Student: What are the target and the starting design, and how do they fit together?

Tutor: The target is a GreA/GreB transcription elongation factor C-terminal domain-containing protein from Falsihalocynthiibacter arcticus. Every structure and outcome here is computed, and none of these binders has been made or tested.

Target: MALRVSIILLYRRCRFFSGKFVVAFGAEVDVMAEDDTRRTFRIVGEDEADPAHGLIAPYSPLGDALLSAELGSIVEWRKPAGTVDLVIVAIRFP

Starting nanobody: QVQLVESGGGLVQPGRSLRLSCAASGYSLKYLNSAWYRQAPGKQRELVASIDIDGDTDYADSVKGRFTISRDNGKNTVYLQMNSLKPEDTAVYYCNVGGRNYWGQGTQVTVSS

Predicted complex (target, then binder):
């Protein structure tokens, strides 16, 4: 798979050292809201999902917002009560 | 909400320098990837330079060696130092943070004799 080093930063980074900075299935992700509230989520299978404990299905509104997000980006979580912006501040692959 | 204010543009002669600033509020830039884009009349907006949260930078081939992106976390500001300016650098310059569609109004840079 060819990595494209691109001067156009359109929603991805293509570098040997930066290829691991996106949220993927199984990742543990720290996010920060505008009020500096920091939360941890993990992207898990639908059968393992437990939103109360931060275990998020990939096709849920939050899972969809987090998947493929880059470290240092802002994602939009659409909730019934409104939209919350989250900054991706850490990505781990336990 | 992040808010971005670009400044530092102007009319300069070829070979001169300008320093653009992008002051951000709402989020700390130490947690955000930042970039400068430019758009010349009749052209698509193009990435000029980027700096990620680890401080790694990338540049368009057309500006490499002449432009330097930097960030001052204490002032929550991203800079673009533009040296050896050429007429083809003429454009409105926009900063972007977080990879979202958060854009300022831009700052005009015109390089002409």
């Amino acid at each position: 798979m060819a990595l494209r080093v691109s001067i156009i930063l359109l929603y991805r980074r293509c570098r040997f050292f930066s290829g691991k900075f996106v949220v993927a299935f199984g990742a543990e992700v720290d996010v920060m809201a505008e009020d500096d509230t920091r939360r941890t989520f993990r992207i898990v299978g639908e059968d393992e999902a437990d939103p109360a404990h931060g275990l998020i299905a990939p096709y849920s509104p939050l899972g969809d917002a987090l998947l493929s997000a880059e470290l240092g980006s802002i994602v939009e979580w659409r909730k019934p009560a409104g939209t919350v912006d989250l900054v991706i501040v850490a990505i781990r692959f336990p | 909400q992040v808010q971005l204010v670009e400044s530092g543009g102007g009319l300069v002669q070829p070979g001169r320098s300008l320093r653009l600033s992008c002051a951000a509020s709402g989020y700390s830039l130490k947690y955000l990837n930042s970039a400068w884009y430019r758009q010349a009349p009749g052209k698509q907006r193009e990435l000029v330079a980027s700096i990620d949260i680890d401080g790694d930078t990338d540049y368009a081939d057309s500006v490499k060696g002449r432009f330097t992106i930097s960030r001052d976390n204490g002032k929550n500001t991203v800079y673009l130092q533009m040296n050896s300016l050429k007429p083809e650098d003429t454009a409105v310059y926009y900063c972007n943070v977080g990879g979202r569609n958060y854009w300022g109004q831009g700052t005009q840079v015109t390089v002409s004799s």

Numbering is sequential along each chain. In CDR1, binder Tyr27, Tyr31 and Leu32 cover target Met32, Glu34, Ile74, Val87 and Val89, while Asn33 hydrogen-bonds to the target backbone. CDR2 meets target Leu71, and CDR3 reaches target Ile74, Glu76 and Asp85.

Student: The first trial combines Y31F and R100K. Binder Tyr31 rests on target Met32 and Val89, while Arg100 touches Ile74 and forms salt bridges with Glu76 and Asp85. What happens?

Tutor: Predicted affinity is higher, and this becomes the working design. The pose shifts, but both new residues keep essentially the same partners, so the contacts single out neither substitution.

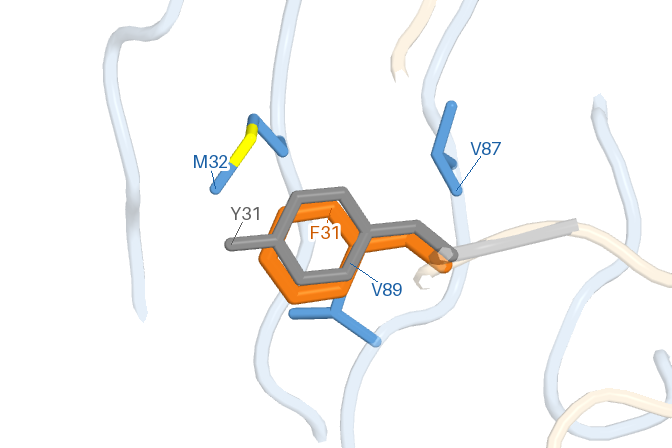
Y31F near target Met32, Val87 and Val89, with the old side chain gray, the new one orange and target residues blue. Each close-up shows one of several predicted models, with close polar atoms joined by dashes; the text counts only contacts that most of the models share.

Student: What about F31L with I53N? Binder Phe31 lies on target Met32 and Val89, and Ile53 on Leu71.

Tutor: Computed binding goes down. Binder Leu31 reaches only target Val89, and Lys100 loses Ile74. Asn53 still meets target Leu71, but a polar amide probably suits it poorly.

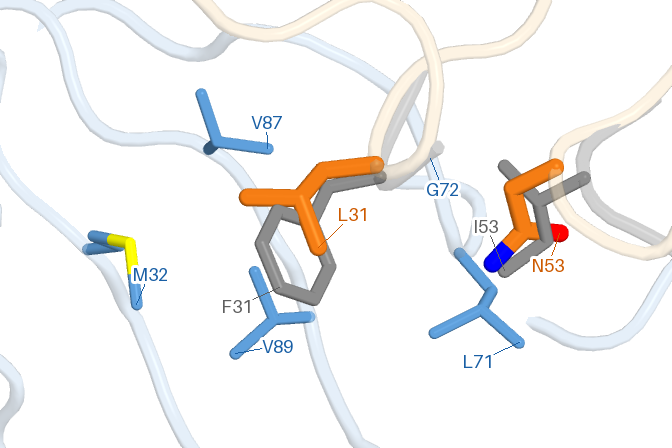
F31L and I53N near target Met32, Leu71 and Val89.

Student: Binder Asn33 hydrogen-bonds to the backbone of target Leu71 and Gly72. How does N33D fare?

Tutor: The modelled interaction gets much weaker. The pose moves, and Asp33 gains a salt bridge to target Lys20 but loses the Leu71 bond. Aspartate lacks asparagine's side-chain hydrogen-bond donor, which a backbone carbonyl here probably needs.

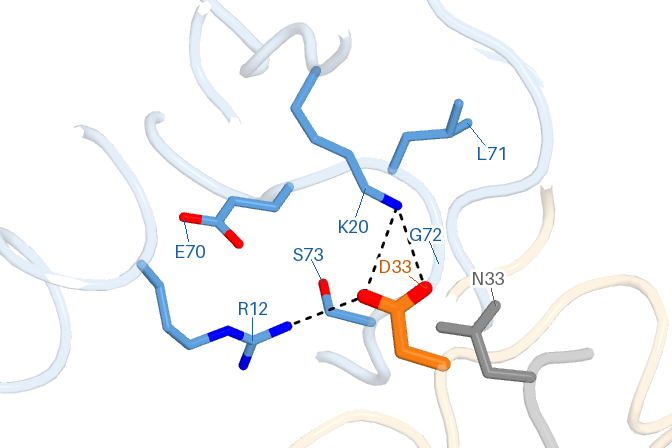
N33D near target Lys20, Leu71 and Gly72.

Student: And I53V, shortening the side chain against target Leu71?

Tutor: It is predicted to boost binding and joins the working design. Val53 keeps the same contact, so perhaps the smaller hydrophobe simply fits more comfortably.

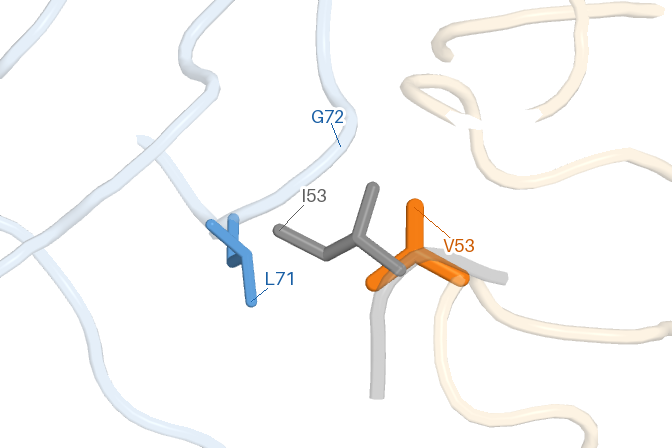
I53V beside target Leu71 and Gly72.

Student: What does F31L do alone, replacing the ring on target Met32 and Val89?

Tutor: It is predicted to be harmless, without a gain, so Phe31 stays. Leucine reaches both partners this time, which suggests that I53N drove the earlier loss.

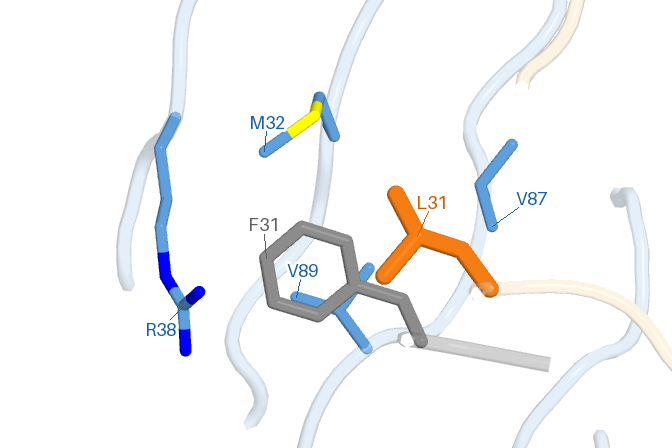
F31L near target Met32 and Val89.

Student: Binder Tyr27 touches target Glu34, Ile74 and Val87 and now hydrogen-bonds to Asp85. What comes of Y27W?

Tutor: Predicted affinity barely changes, and tyrosine stays. Tryptophan adds target Ala33 but gives up Ile74 and the hydrogen bond, apparently an even trade.

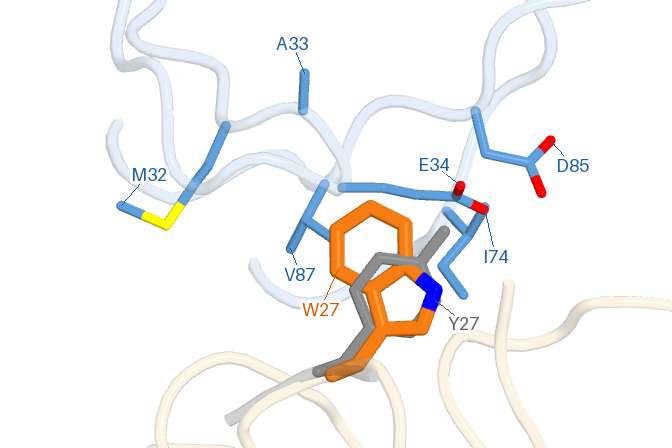
Y27W near target Ala33, Glu34, Asp85 and Val87.

Student: Binder Asp56 has a salt bridge to target Lys20. What if D56K reverses the charge?

Tutor: Computed binding holds about level, and Asp56 remains. Lys56 has no lasting target contact, so that bridge seems to contribute little.

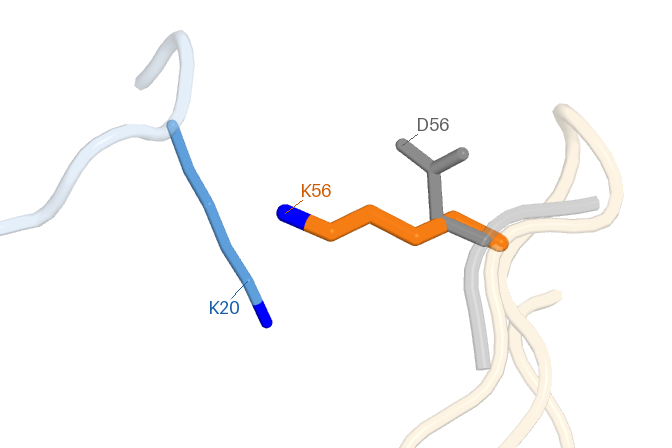
D56K near target Lys20.

Student: How about V53M, where valine sits against target Leu71?

Tutor: It is predicted to diminish binding. Methionine still touches that leucine, but its longer, flexible chain probably fits less well.

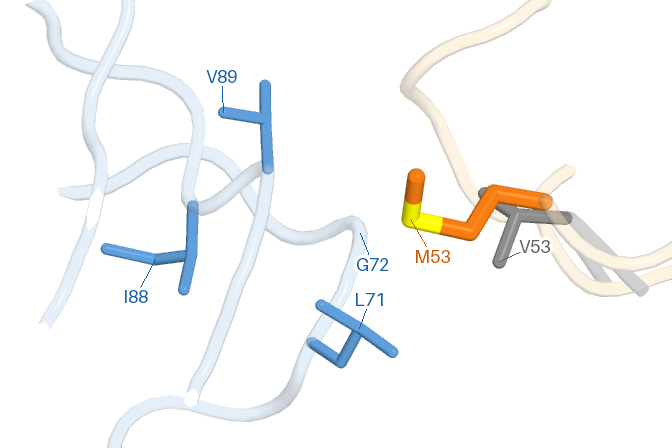
V53M near target Leu71 and Gly72.

Student: And D56S, a neutral replacement for the aspartate paired with target Lys20?

Tutor: The modelled interaction is about as strong, so the working design is unchanged. Serine makes no persistent contact, again suggesting a dispensable bridge.

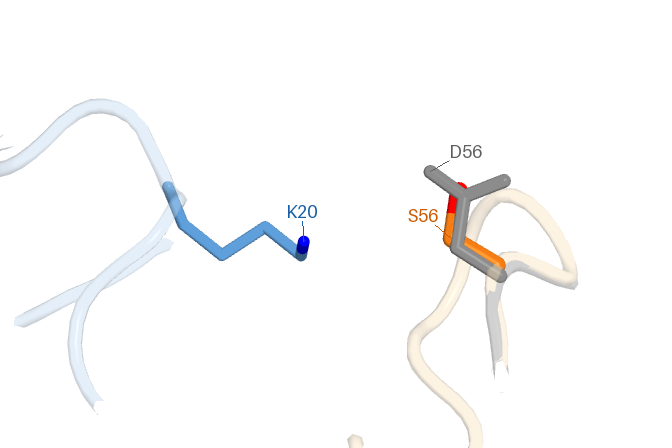
D56S near target Lys20.

Student: F31Y restores the hydroxyl to the ring on target Met32 and Val89. Does it matter?

Tutor: Predicted affinity is about the same, and Phe31 is kept. Tyrosine holds both contacts, while binder Asp52 packs against target Lys20 and Asp56 loses its bridge. The hydroxyl seems unimportant, hinting that R100K supplied the first gain.

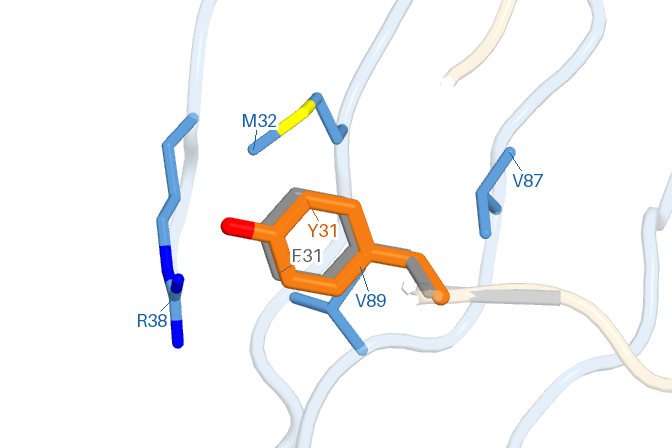
F31Y near target Met32 and Val89.

Student: What about Y27R with D52H? Binder Tyr27 contacts target Glu34, Ile74, Asp85 and Val87, and Asp52 forms a salt bridge with Lys20.

Tutor: Computed binding goes up, and both enter the working design. Arg27 hydrogen-bonds to the backbones of target Met32, Ala33 and Asp85 while lying against Glu34 and Val87. His52 packs against target Lys20. Arginine's several donors plausibly suit those backbone carbonyls, though neither substitution is tried alone.

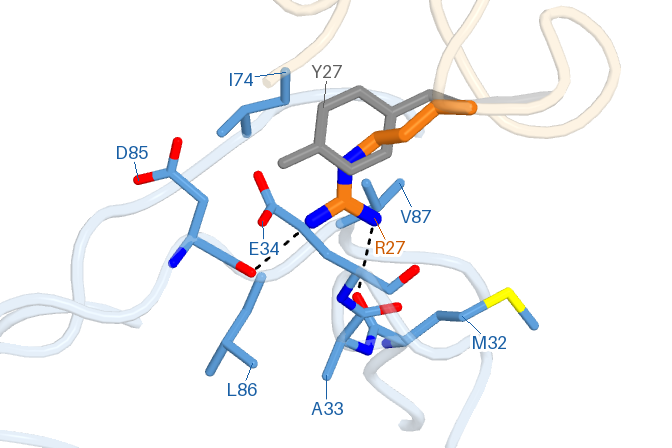
Y27R near target Met32, Ala33, Glu34, Asp85 and Val87.

Student: Then F31Q and V53G, at the residues covering target Met32, Val89 and Leu71?

Tutor: Predicted affinity is far lower. Gln31 keeps only target Val89, and Gly53 loses Leu71. In the shifted pose, binder Arg27 gains a salt bridge to target Glu34 but drops its Ala33 bond. Stripping hydrophobic cover from two places is the likely cost.

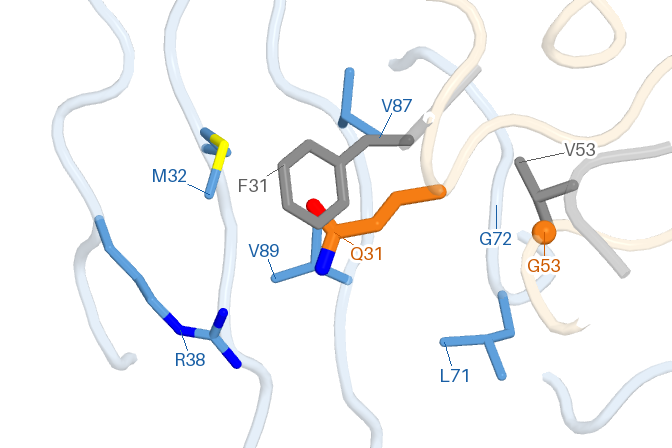
F31Q and V53G near target Met32, Leu71 and Val89.

Student: R27K and D56E both preserve charge. Binder Arg27 has its backbone hydrogen bonds, and Asp56 pairs with target Lys20. What follows?

Tutor: The pair is predicted to be harmful. Glu56 keeps the bridge, but Lys27 touches only target Glu34. Since position 56 tolerates other changes, losing arginine's hydrogen bonds is the likelier cause.

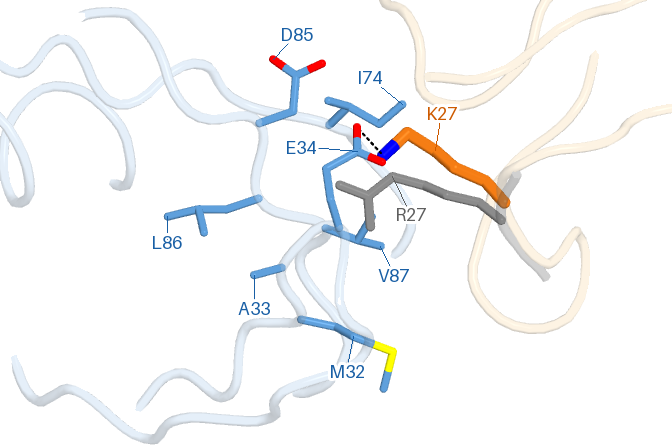
R27K near target Met32, Ala33, Glu34 and Asp85.

Student: Binder Asp54 also bridges to target Lys20, and Gly98 bonds backbone to backbone with Ile74. What do D54I and G98S do?

Tutor: Computed binding goes down sharply. Ile54 meets target Phe21 and Ser98 meets Ser73, but the pose shifts and the Ile74 bond disappears. Binder positions 52, 54 and 56 all lose target Lys20. Either substitution could be responsible.

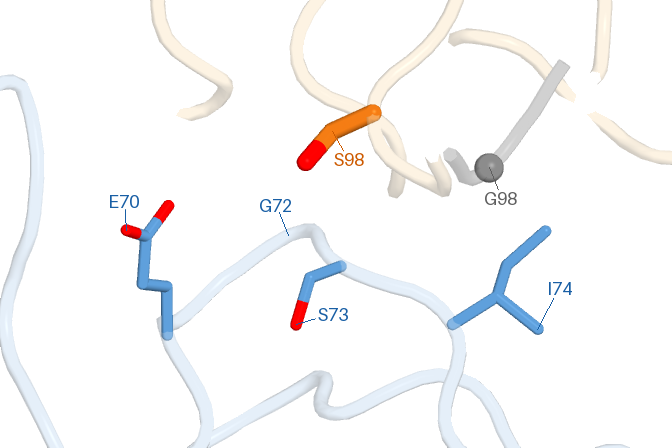
G98S near target Gly72, Ser73 and Ile74.

Student: And F31T with H52W? Binder Phe31 covers target Met32 and Val89, while His52 leans on Lys20.

Tutor: The modelled interaction gets far weaker. Thr31 loses target Met32, and Trp52 leaves Lys20 to touch Arg15 and hydrogen-bond to Glu70. Threonine may be too small, tryptophan too bulky, or both.

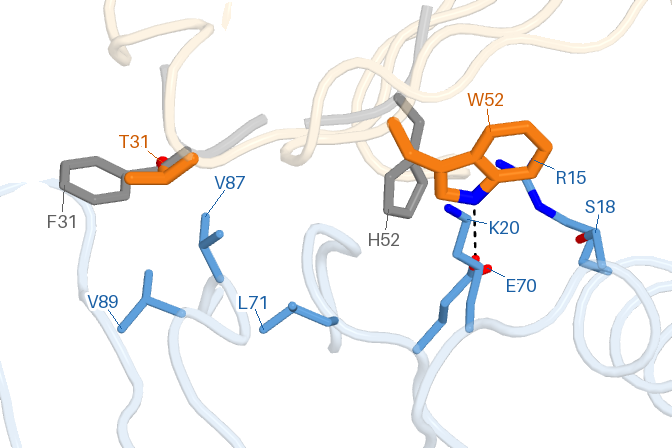
F31T and H52W near target Arg15, Lys20, Glu70 and Val89.

Student: What about G26H with G98R? Binder Gly26 only grazes target Glu34, and Gly98 holds the Ile74 backbone.

Tutor: Predicted affinity is lower. His26 finds no stable partner. Arg98 keeps the backbone bond, touches target Phe16 and Ser73 and bridges to Glu70, while binder His52 gains target Phe17. The added contacts don't explain the loss, though the pose shifts, as in the G98S trial.

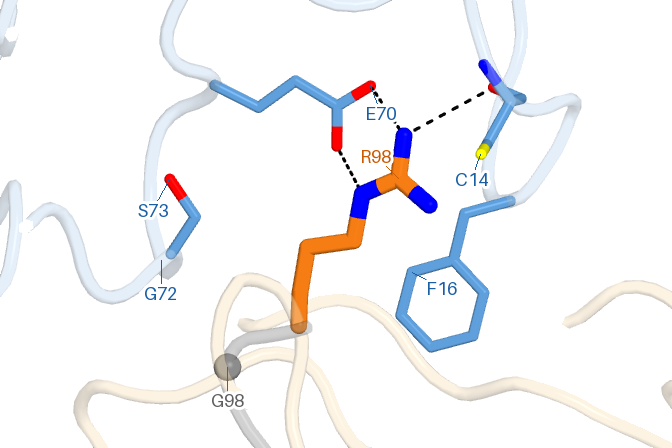
G98R near target Phe16, Glu70 and Ser73, with the old binder laid onto the new pose.

Student: Which design comes out best overall?

Tutor: The one carrying Y27R, Y31F, D52H, I53V and R100K. Its predicted affinity is much higher than the starting design's, and its interface is modelled with confidence.

Final nanobody: QVQLVESGGGLVQPGRSLRLSCAASGRSLKFLNSAWYRQAPGKQRELVASIHVDGDTDYADSVKGRFTISRDNGKNTVYLQMNSLKPEDTAVYYCNVGGKNYWGQGTQVTVSS

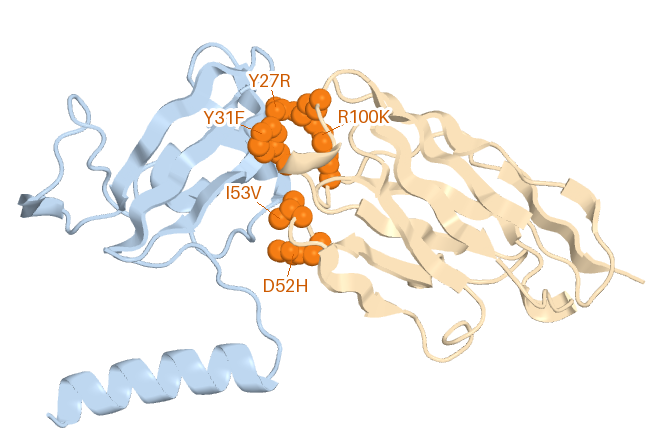
The whole final complex, with the target pale blue, the binder pale orange and side chains that differ from the start as orange spheres.

Student: So what does this target want from a binder?

Tutor: The predictions favor backbone hydrogen bonds surrounded by well-fitted hydrophobes. Binder Asn33 and Gly98 hold the backbone of target Leu71, Gly72 and Ile74, while Arg27 bonds to that of Met32, Ala33 and Asp85. Binder position 31 suits phenylalanine, tyrosine or leucine over target Met32 and Val89, and position 53 prefers compact valine against Leu71. Binder Leu32, never varied, covers target Ile74 and Val87. Binder Lys100 pairs with target Asp85, and His52 and Asp54 meet Lys20, while position 56 is forgiving.

The predictions argue against aspartate at binder position 33 and methionine at 53. From paired substitutions, and so less certainly, they disfavor lysine at 27, polar glutamine or threonine at 31, tryptophan at 52, asparagine or glycine at 53, and replacing Gly98.